Fitting a nanobody to a patch of mixed charge and grease

A surface that mixes charged and nonpolar side chains sets a binder two tasks at once. It has to cover the greasy parts closely, and it has to do so without cutting the neighboring charges off from water or from a polar partner. Our site is of this kind, with leucine and isoleucine lying among acidic and basic residues on helices and adjoining loops. It belongs to a protein annotated as a serine/threonine kinase from Neoptera, and the sequence may be just one domain. All the structures and changes in binding here come from computation, not from experiment.

The target: MKIFIVALALIALAAAKPQDDKYTTKYDSVDIDEILKSERLFKNYYACLMDTGACTPDVNELKRVLPEALENNCAKCSEKQQNDSTKTIKFLTENKPEEWKALKAKYDPDNKYVEKYVADADKEGIKL

The starting nanobody: QVQLQESGGGLVQPGGSLRLSCAASGLTSKYYSIGWFRQAPGKEREFVAMIFLVGDFTDYADSVKGRFTISRDNGKNTVYLQMDSLKPEDTAVYYCAADFGFFDVNTATDDIDSWGQGTQVTVSS

Predicted complex (target, then binder):
């Protein structure tokens, strides 16, 4: 808390412009539970993420922002996007281990983000 | 329960046009596709076209690309298949279909829950 307050004061003295640019919320009406429970819709979205199938506009946006969101712990994500990401990772690790392994190999080939976030994931009961 | 009502089939000469309609009711989600399959005598039912209701994403079988156009009423679940430059090989019973996710040429028809009654399209001199 104390270190945090001091760091913010120093940033303010640098006269930095606000850079709070969130990802679009155009697709926040997505019902993640419906997607995860439908085998065909899950497979459609998974194939897009793996570059082996067609992409809808919402998954294209996910693919576009995913590298940055992994790097910054979803800092530009809406609250719904953060909650949906946590729910999706939990679903993948519990129910889709082969797909989870493939997605990690594609988007985290050096295991960098798994190592960065494992402590936070453990707090949520998620084994990355 | 999803219900699908087809219309617009008929007899047409080669090079002619038809427009099929499918009125869908009972959809409980926007994550449905509505699409068309067709079955010629002695052949398996095959994918023709689909529209995914999120973003109006469309796909077509290669054999109909550039000749058929799928569309829908904005904000409604009536889907149209405009069929131009019809050929005798397009002769088939055309079925409207609806289910979650995308359909394509690899979609097994056993995996699709909701079908219309079918409408005959005959392309003959």
């Amino acid at each position: 808390m104390k270190i945090f307050i001091v760091a913010l004061a120093l940033i303010a003295l640098a006269a930095a412009k606000p850079q709070d640019d969130k990802y679009t919320t155009k697709y926040d009406s997505v019902d993640i539970d419906e997607i995860l429970k439908s085998e065909r819709l899950f497979k459609n979205y998974y194939a897009c993420l793996m570059d082996t199938g067609a992409c809808t506009p919402d998954v294209n946006e996910l693919k576009r922002v995913l590298p940055e969101a992994l790097e910054n712990n979803c800092a530009k994500c809406s609250e719904k996007q953060q909650n949906d990401s946590t729910k999706t990772i939990k679903f993948l690790t519990e129910n889709k281990p082969e797909e989870w392994k493939a997605l990690k190999a594609k988007y985290d080939p050096d295991n960098k983000y798994v190592e960065k976030y494992v402590a936070d994931a453990d707090k949520e009961g998620i084994k990355l | 329960q999803v219900q699908l009502q087809e219309s617009g089939g008929g007899l047409v000469q080669p090079g002619g046009s038809l427009r099929l309609s499918c009125a869908a009711s009972g959809l409980t989600s926007k994550y449905y596709s509505i699409g068309w399959f067709r079955q010629a005598p002695g052949k398996e039912r095959e994918f023709v076209a689909m529209i995914f209701l999120v973003g109006d994403f469309t796909d077509y079988a290669d054999s109909v690309k550039g000749r058929f156009t799928i569309s829908r009423d904005n904000g409604k679940n009536t889907v149209y298949l405009q069929m131009d430059s019809l050929k005798p090989e397009d002769t088939a019973v055309y079925y409207c279909a609806a289910d979650f996710g995308f359909f394509d040429v690899n979609t097994a028809t056993d995996d699709i829950d909701s079908w219309g009654q079918g409408t005959q399209v005959t392309v003959s001199s």

Residues are numbered sequentially along each chain, not by an antibody scheme. The nanobody reaches the target with all three binding loops, CDR1, CDR2 and CDR3. Each variant is made from, and compared with, the best design so far, which we call the template. Mutations always refer to the binder.

We begin with F52S in CDR2, where the phenylalanine rests against target L41 and T56. Predicted binding is weaker, and the variant has no reliable docked arrangement. Serine is probably too small and polar to replace the ring's cover over the leucine.

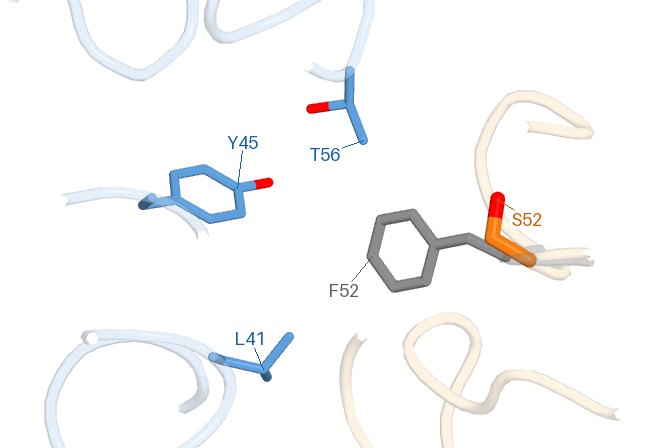
F52S near target L41, Y45 and T56, with the old side chain in gray, the new one in orange and target residues in blue. Each close-up shows one of several predicted models, with close polar atoms joined by dashes; the text follows the consensus of the predictions, so the two can differ.

Next is Y31W/D99Q/D111E. In CDR1, Y31 hydrogen bonds to the backbone of target D31 and lies against D31, E34, I35 and L41. In CDR3, D99 forms a salt bridge with target R40, and D111 has a backbone hydrogen bond with that arginine. Predicted binding is about the same, so the template stays. W31 keeps the packing on target E34, I35 and L41 but loses D31, Q99 touches R40 without a salt bridge, and E111 adds one to target K43. Binder S29 also loses its hydrogen bond to target E34. Gains and losses may cancel.

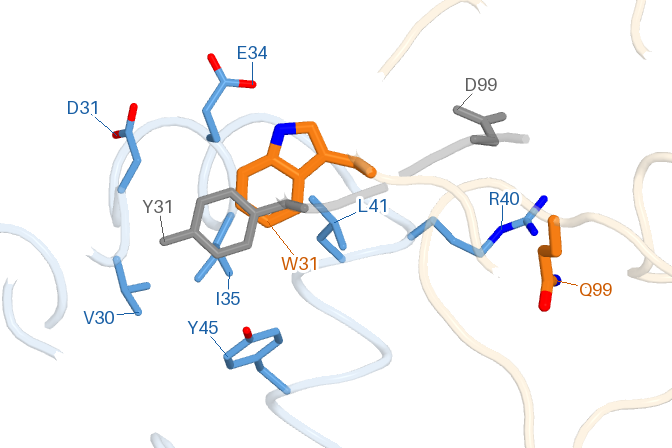
Y31W and D99Q, with target residues including D31, E34, I35, R40 and L41.

D99L/F100Y/F102M/N106D reworks CDR3. Besides the D99 salt bridge, it alters F100, which contacts target E34 and S38, and F102, which contacts target N44 and T56. N106 has no persistent partner. This variant is predicted to bind better and becomes the template. Y100 adds a hydrogen bond to target E34 and packing on L41, while L99 still lies along target R40. Positions 100 and 102 keep their backbone hydrogen bonds to R40 and N44, respectively, and M102 retains the old packing. D106 finds no partner, and D111 loses its bond to R40. Tyrosine plausibly suits a spot that offers both a leucine and a carboxylate, but no single mutation can be credited.

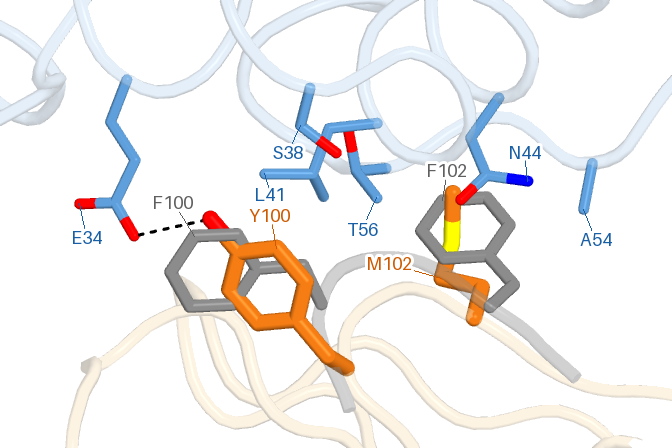
F102M and F100Y, with target E34, S38, L41, N44, A54 and T56.

S29Y/F57I/L99Y touches every loop. Binder S29 hydrogen bonds to target E34, F57 in CDR2 spreads over the target loop from A54 to P57, and L99 lies along target R40. The combination is computed to be unfavorable. Y29 only grazes E34, I57 reaches just T56, and M102 loses its own contact with T56. Target R40 gains bonds to binder Y99, D111 and D113, but these apparently do not repay the losses.

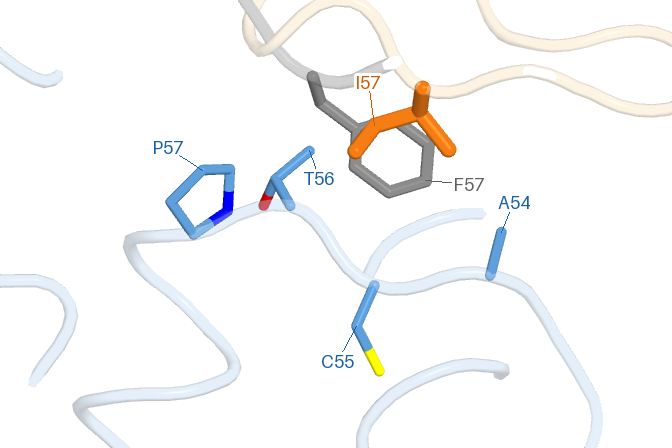
F57I beside target A54, C55, T56 and P57.

Y31T replaces the tyrosine that spans target D31, E34, I35 and L41. Predicted binding is far weaker, with no dependable placement of the nanobody. Threonine has a hydroxyl too, but it likely cannot reach the target backbone or cover the nonpolar patch.

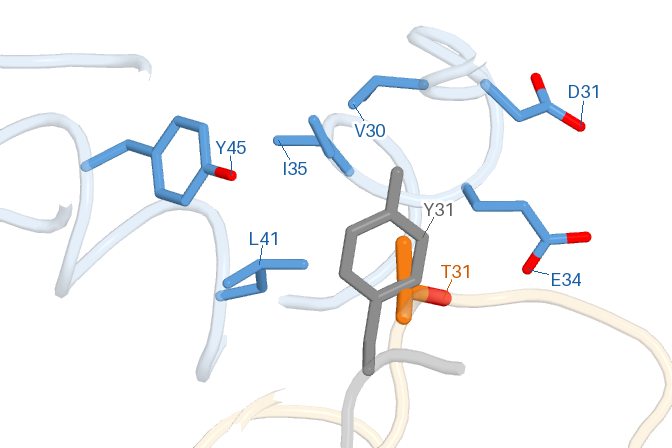
Y31T, with target V30, D31, E34, I35, L41 and Y45.

M102Y changes the methionine lying against target N44 and T56. The variant is predicted to bind worse. Yet the tyrosine keeps those contacts and adds hydrogen bonds to the backbone of target N44 and A54, so the contacts do not explain the result. Extra hydrogen bonds in a model need not mean a better design.

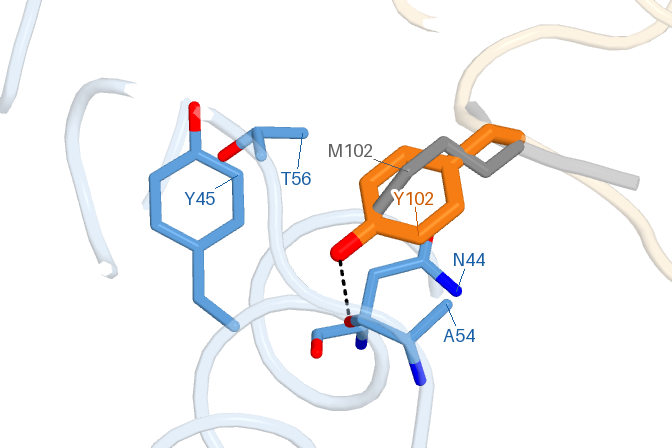
M102Y among target N44, Y45, A54 and T56.

G101I puts a branched side chain on a CDR3 glycine that just brushes target R40, L41 and N44. It is computed to be strongly unfavorable, and no convincing complex emerges. There may be no room for the side chain, or the loop may need a backbone shape that glycine adopts most easily.

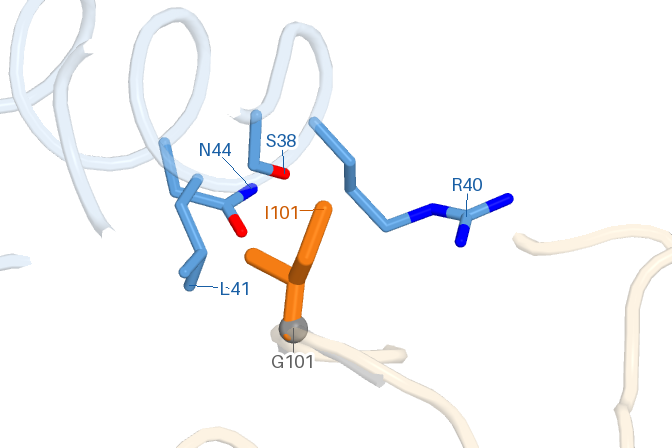
G101I laid onto the template's pose, near target S38, R40, L41 and N44.

In V54L/D56G/M102F, two CDR2 residues without lasting target contacts change along with the methionine on target N44 and T56. Predicted binding is much weaker, and the docking is uncertain. Phenylalanine occupied position 102 in the starting design, which casts some suspicion on the CDR2 mutations, perhaps through loop shape, though their effects are not isolated.

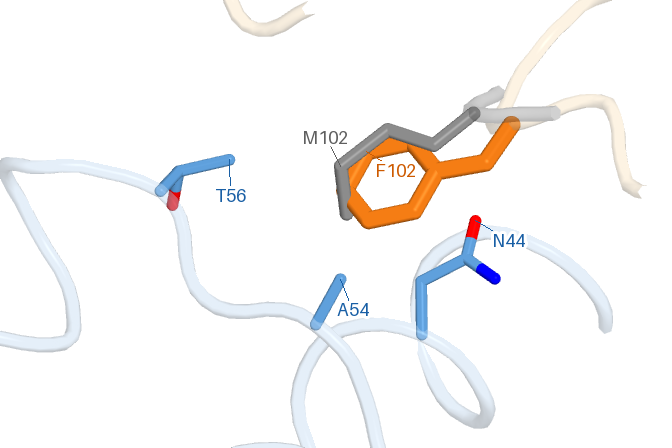
M102F, with target N44, A54 and T56.

S29D/F52W/F57M/Y100E alters both of the binder's hydrogen-bond partners for target E34, along with the rings on target L41 and the A54 to P57 loop. This variant is predicted to bind far worse and has no trustworthy pose. New carboxylates near E34 could repel it, although the two CDR2 mutations may also contribute.

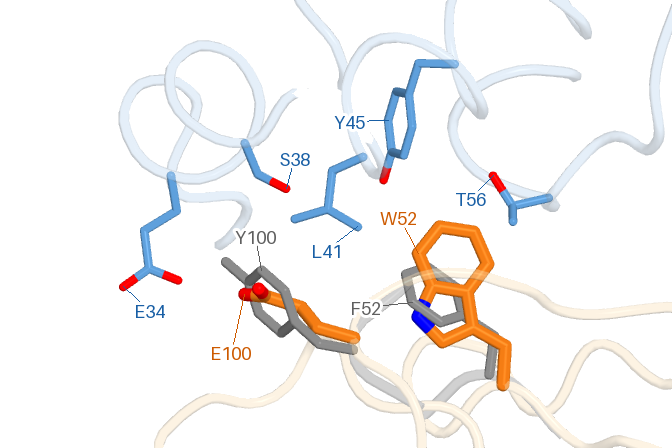
Y100E and F52W, with target E34, S38, L41, Y45 and T56.

S29R/K30G/F57E/Y100W again changes the partners of target E34 and the ring at binder position 57. It also removes K30, which hydrogen bonds to the backbone of the target's own S29. The set is computed to be very unfavorable, leaving the binding geometry unresolved. Arginine might seem a natural match for E34, but any benefit could be swamped by the lost hydroxyls and by a charge placed where a ring used to pack.

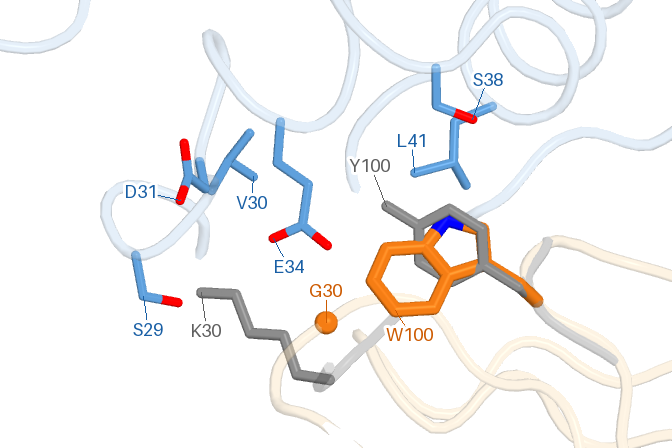
Y100W and K30G laid onto the template's pose, with target residues including S29, E34, S38 and L41.

S29T adds just a methyl group to the binder serine that bonds with target E34. Predicted binding is weaker. The hydrogen bond survives, so the contacts offer no clear cause.

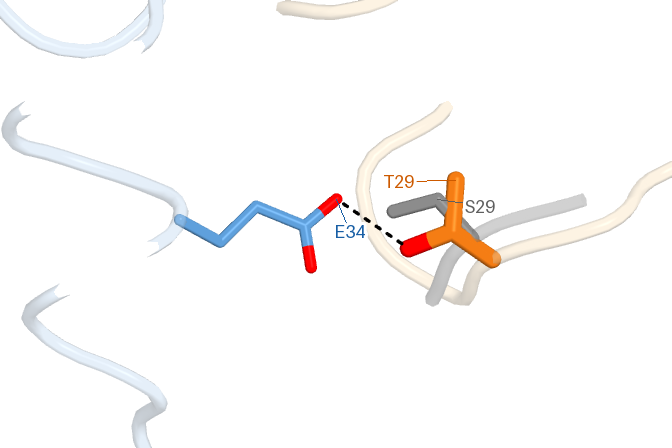
S29T next to target E34.

Y31S returns to the tyrosine over target D31, E34, I35 and L41. The variant is predicted to bind much worse, with no settled pose. Both serine and threonine fare badly here, while tryptophan was tolerated alongside other mutations, suggesting that a large ring matters more than a hydroxyl.

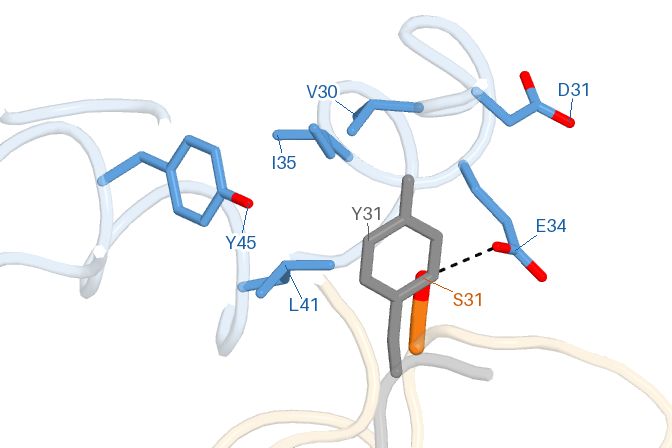
Y31S, with target V30, D31, E34, I35, L41 and Y45.

V54A trims a CDR2 valine that has no stable contact with the target. Predicted binding is stronger, and this becomes the template. The alanine makes no steady contact either, so any effect is presumably indirect, perhaps in how the loop sits.

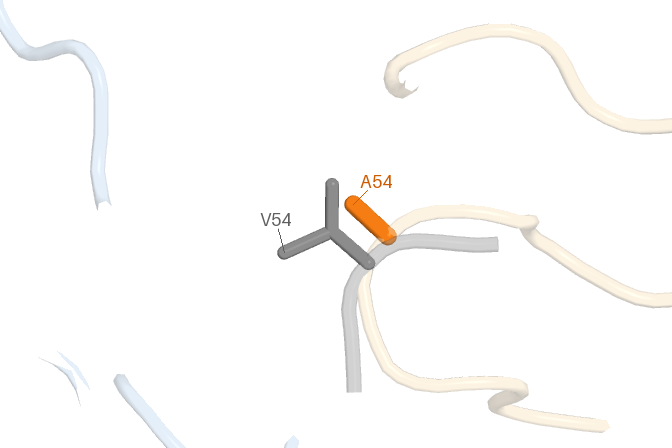
V54A, with no target residue close enough to be drawn.

F57Y/F103R/V105S changes the ring lying on target A54, C55 and T56, plus two CDR3 residues with no regular partner. The combination is computed to be favorable and is carried forward. Y57 touches only target A54, which M102 now also reaches. R103 and S105 stay off the target, but their neighbors D104 and D106 form salt bridges with target K43. The more polar loop may settle in a way that presents these aspartates, though the mutations cannot be judged separately.

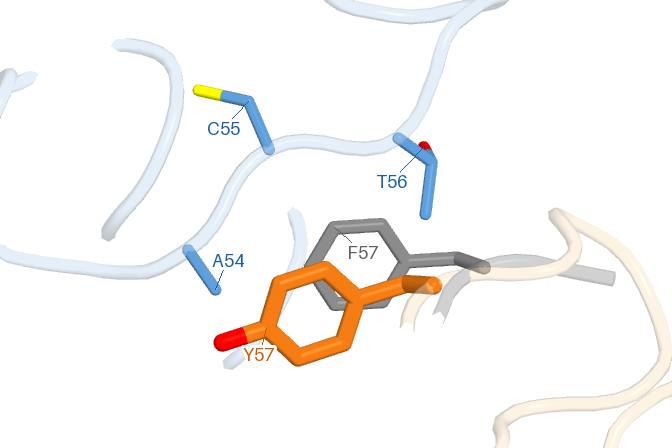
F57Y beside target A54, C55 and T56.

Y31R/Y57I/G101S/D106Y replaces the tyrosine over target I35 and L41, the tyrosine on target A54, the glycine near target N44 and an aspartate paired with target K43. Predicted binding is far weaker, and no credible complex is found. Earlier single mutations showed positions 31 and 101 to be sensitive, and tyrosine cannot keep the salt bridge, so several causes are plausible.

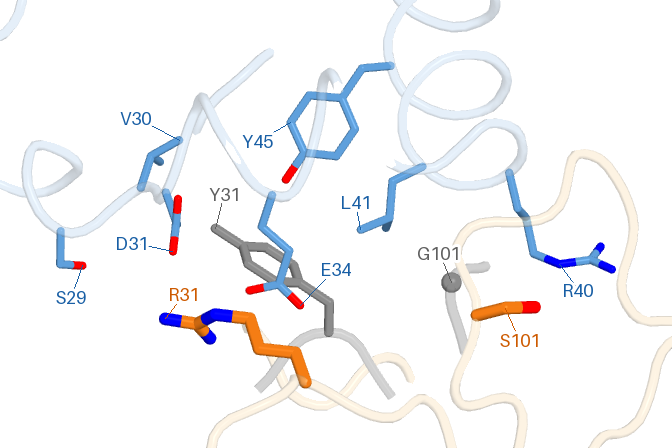
Y31R and G101S laid onto the template's pose, with target residues including D31, E34, R40 and L41.

The best design therefore carries V54A/F57Y/D99L/F100Y/F102M/F103R/V105S/N106D. It is predicted to bind far better than the start, and its interface is modelled with confidence.

Its sequence: QVQLQESGGGLVQPGGSLRLSCAASGLTSKYYSIGWFRQAPGKEREFVAMIFLAGDYTDYADSVKGRFTISRDNGKNTVYLQMDSLKPEDTAVYYCAALYGMRDSDTATDDIDSWGQGTQVTVSS

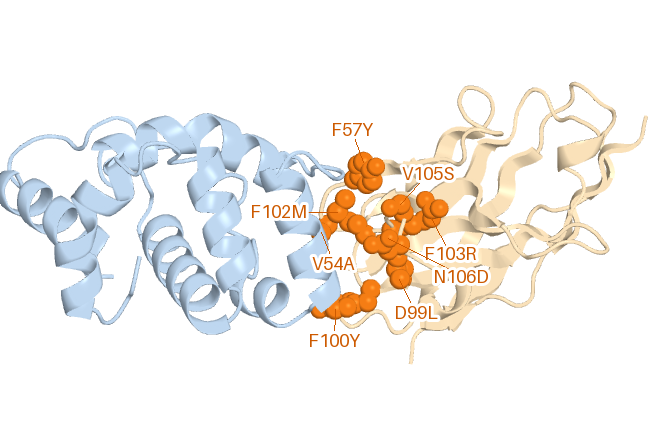
The final complex, with the target in pale blue, the binder in pale orange and side chains that differ from the start as orange spheres.

For this target, the predictions favor aromatic cover around L41, supplied by binder Y31, F52 and Y100, with Y31 also reaching target I35. They favor hydroxyls from binder S29 and Y100 for target E34, and the best design keeps K30 bonded to target S29. In CDR3 they favor glycine at 101 and methionine over tyrosine at 102, with backbone hydrogen bonds to target R40 and N44 on either side of the glycine. Alanine is preferred to valine at binder position 54, and every improved design keeps a ring at 57.

On evidence from combined mutations, the predictions also favor leucine at 99 along target R40, and aspartates facing the basic residues, with D104 and D106 on target K43 and D111 on R40. They argue against shrinking the rings at 31 and 52, adding bulk at 29 or 101 and, more tentatively, placing acidic side chains beside target E34.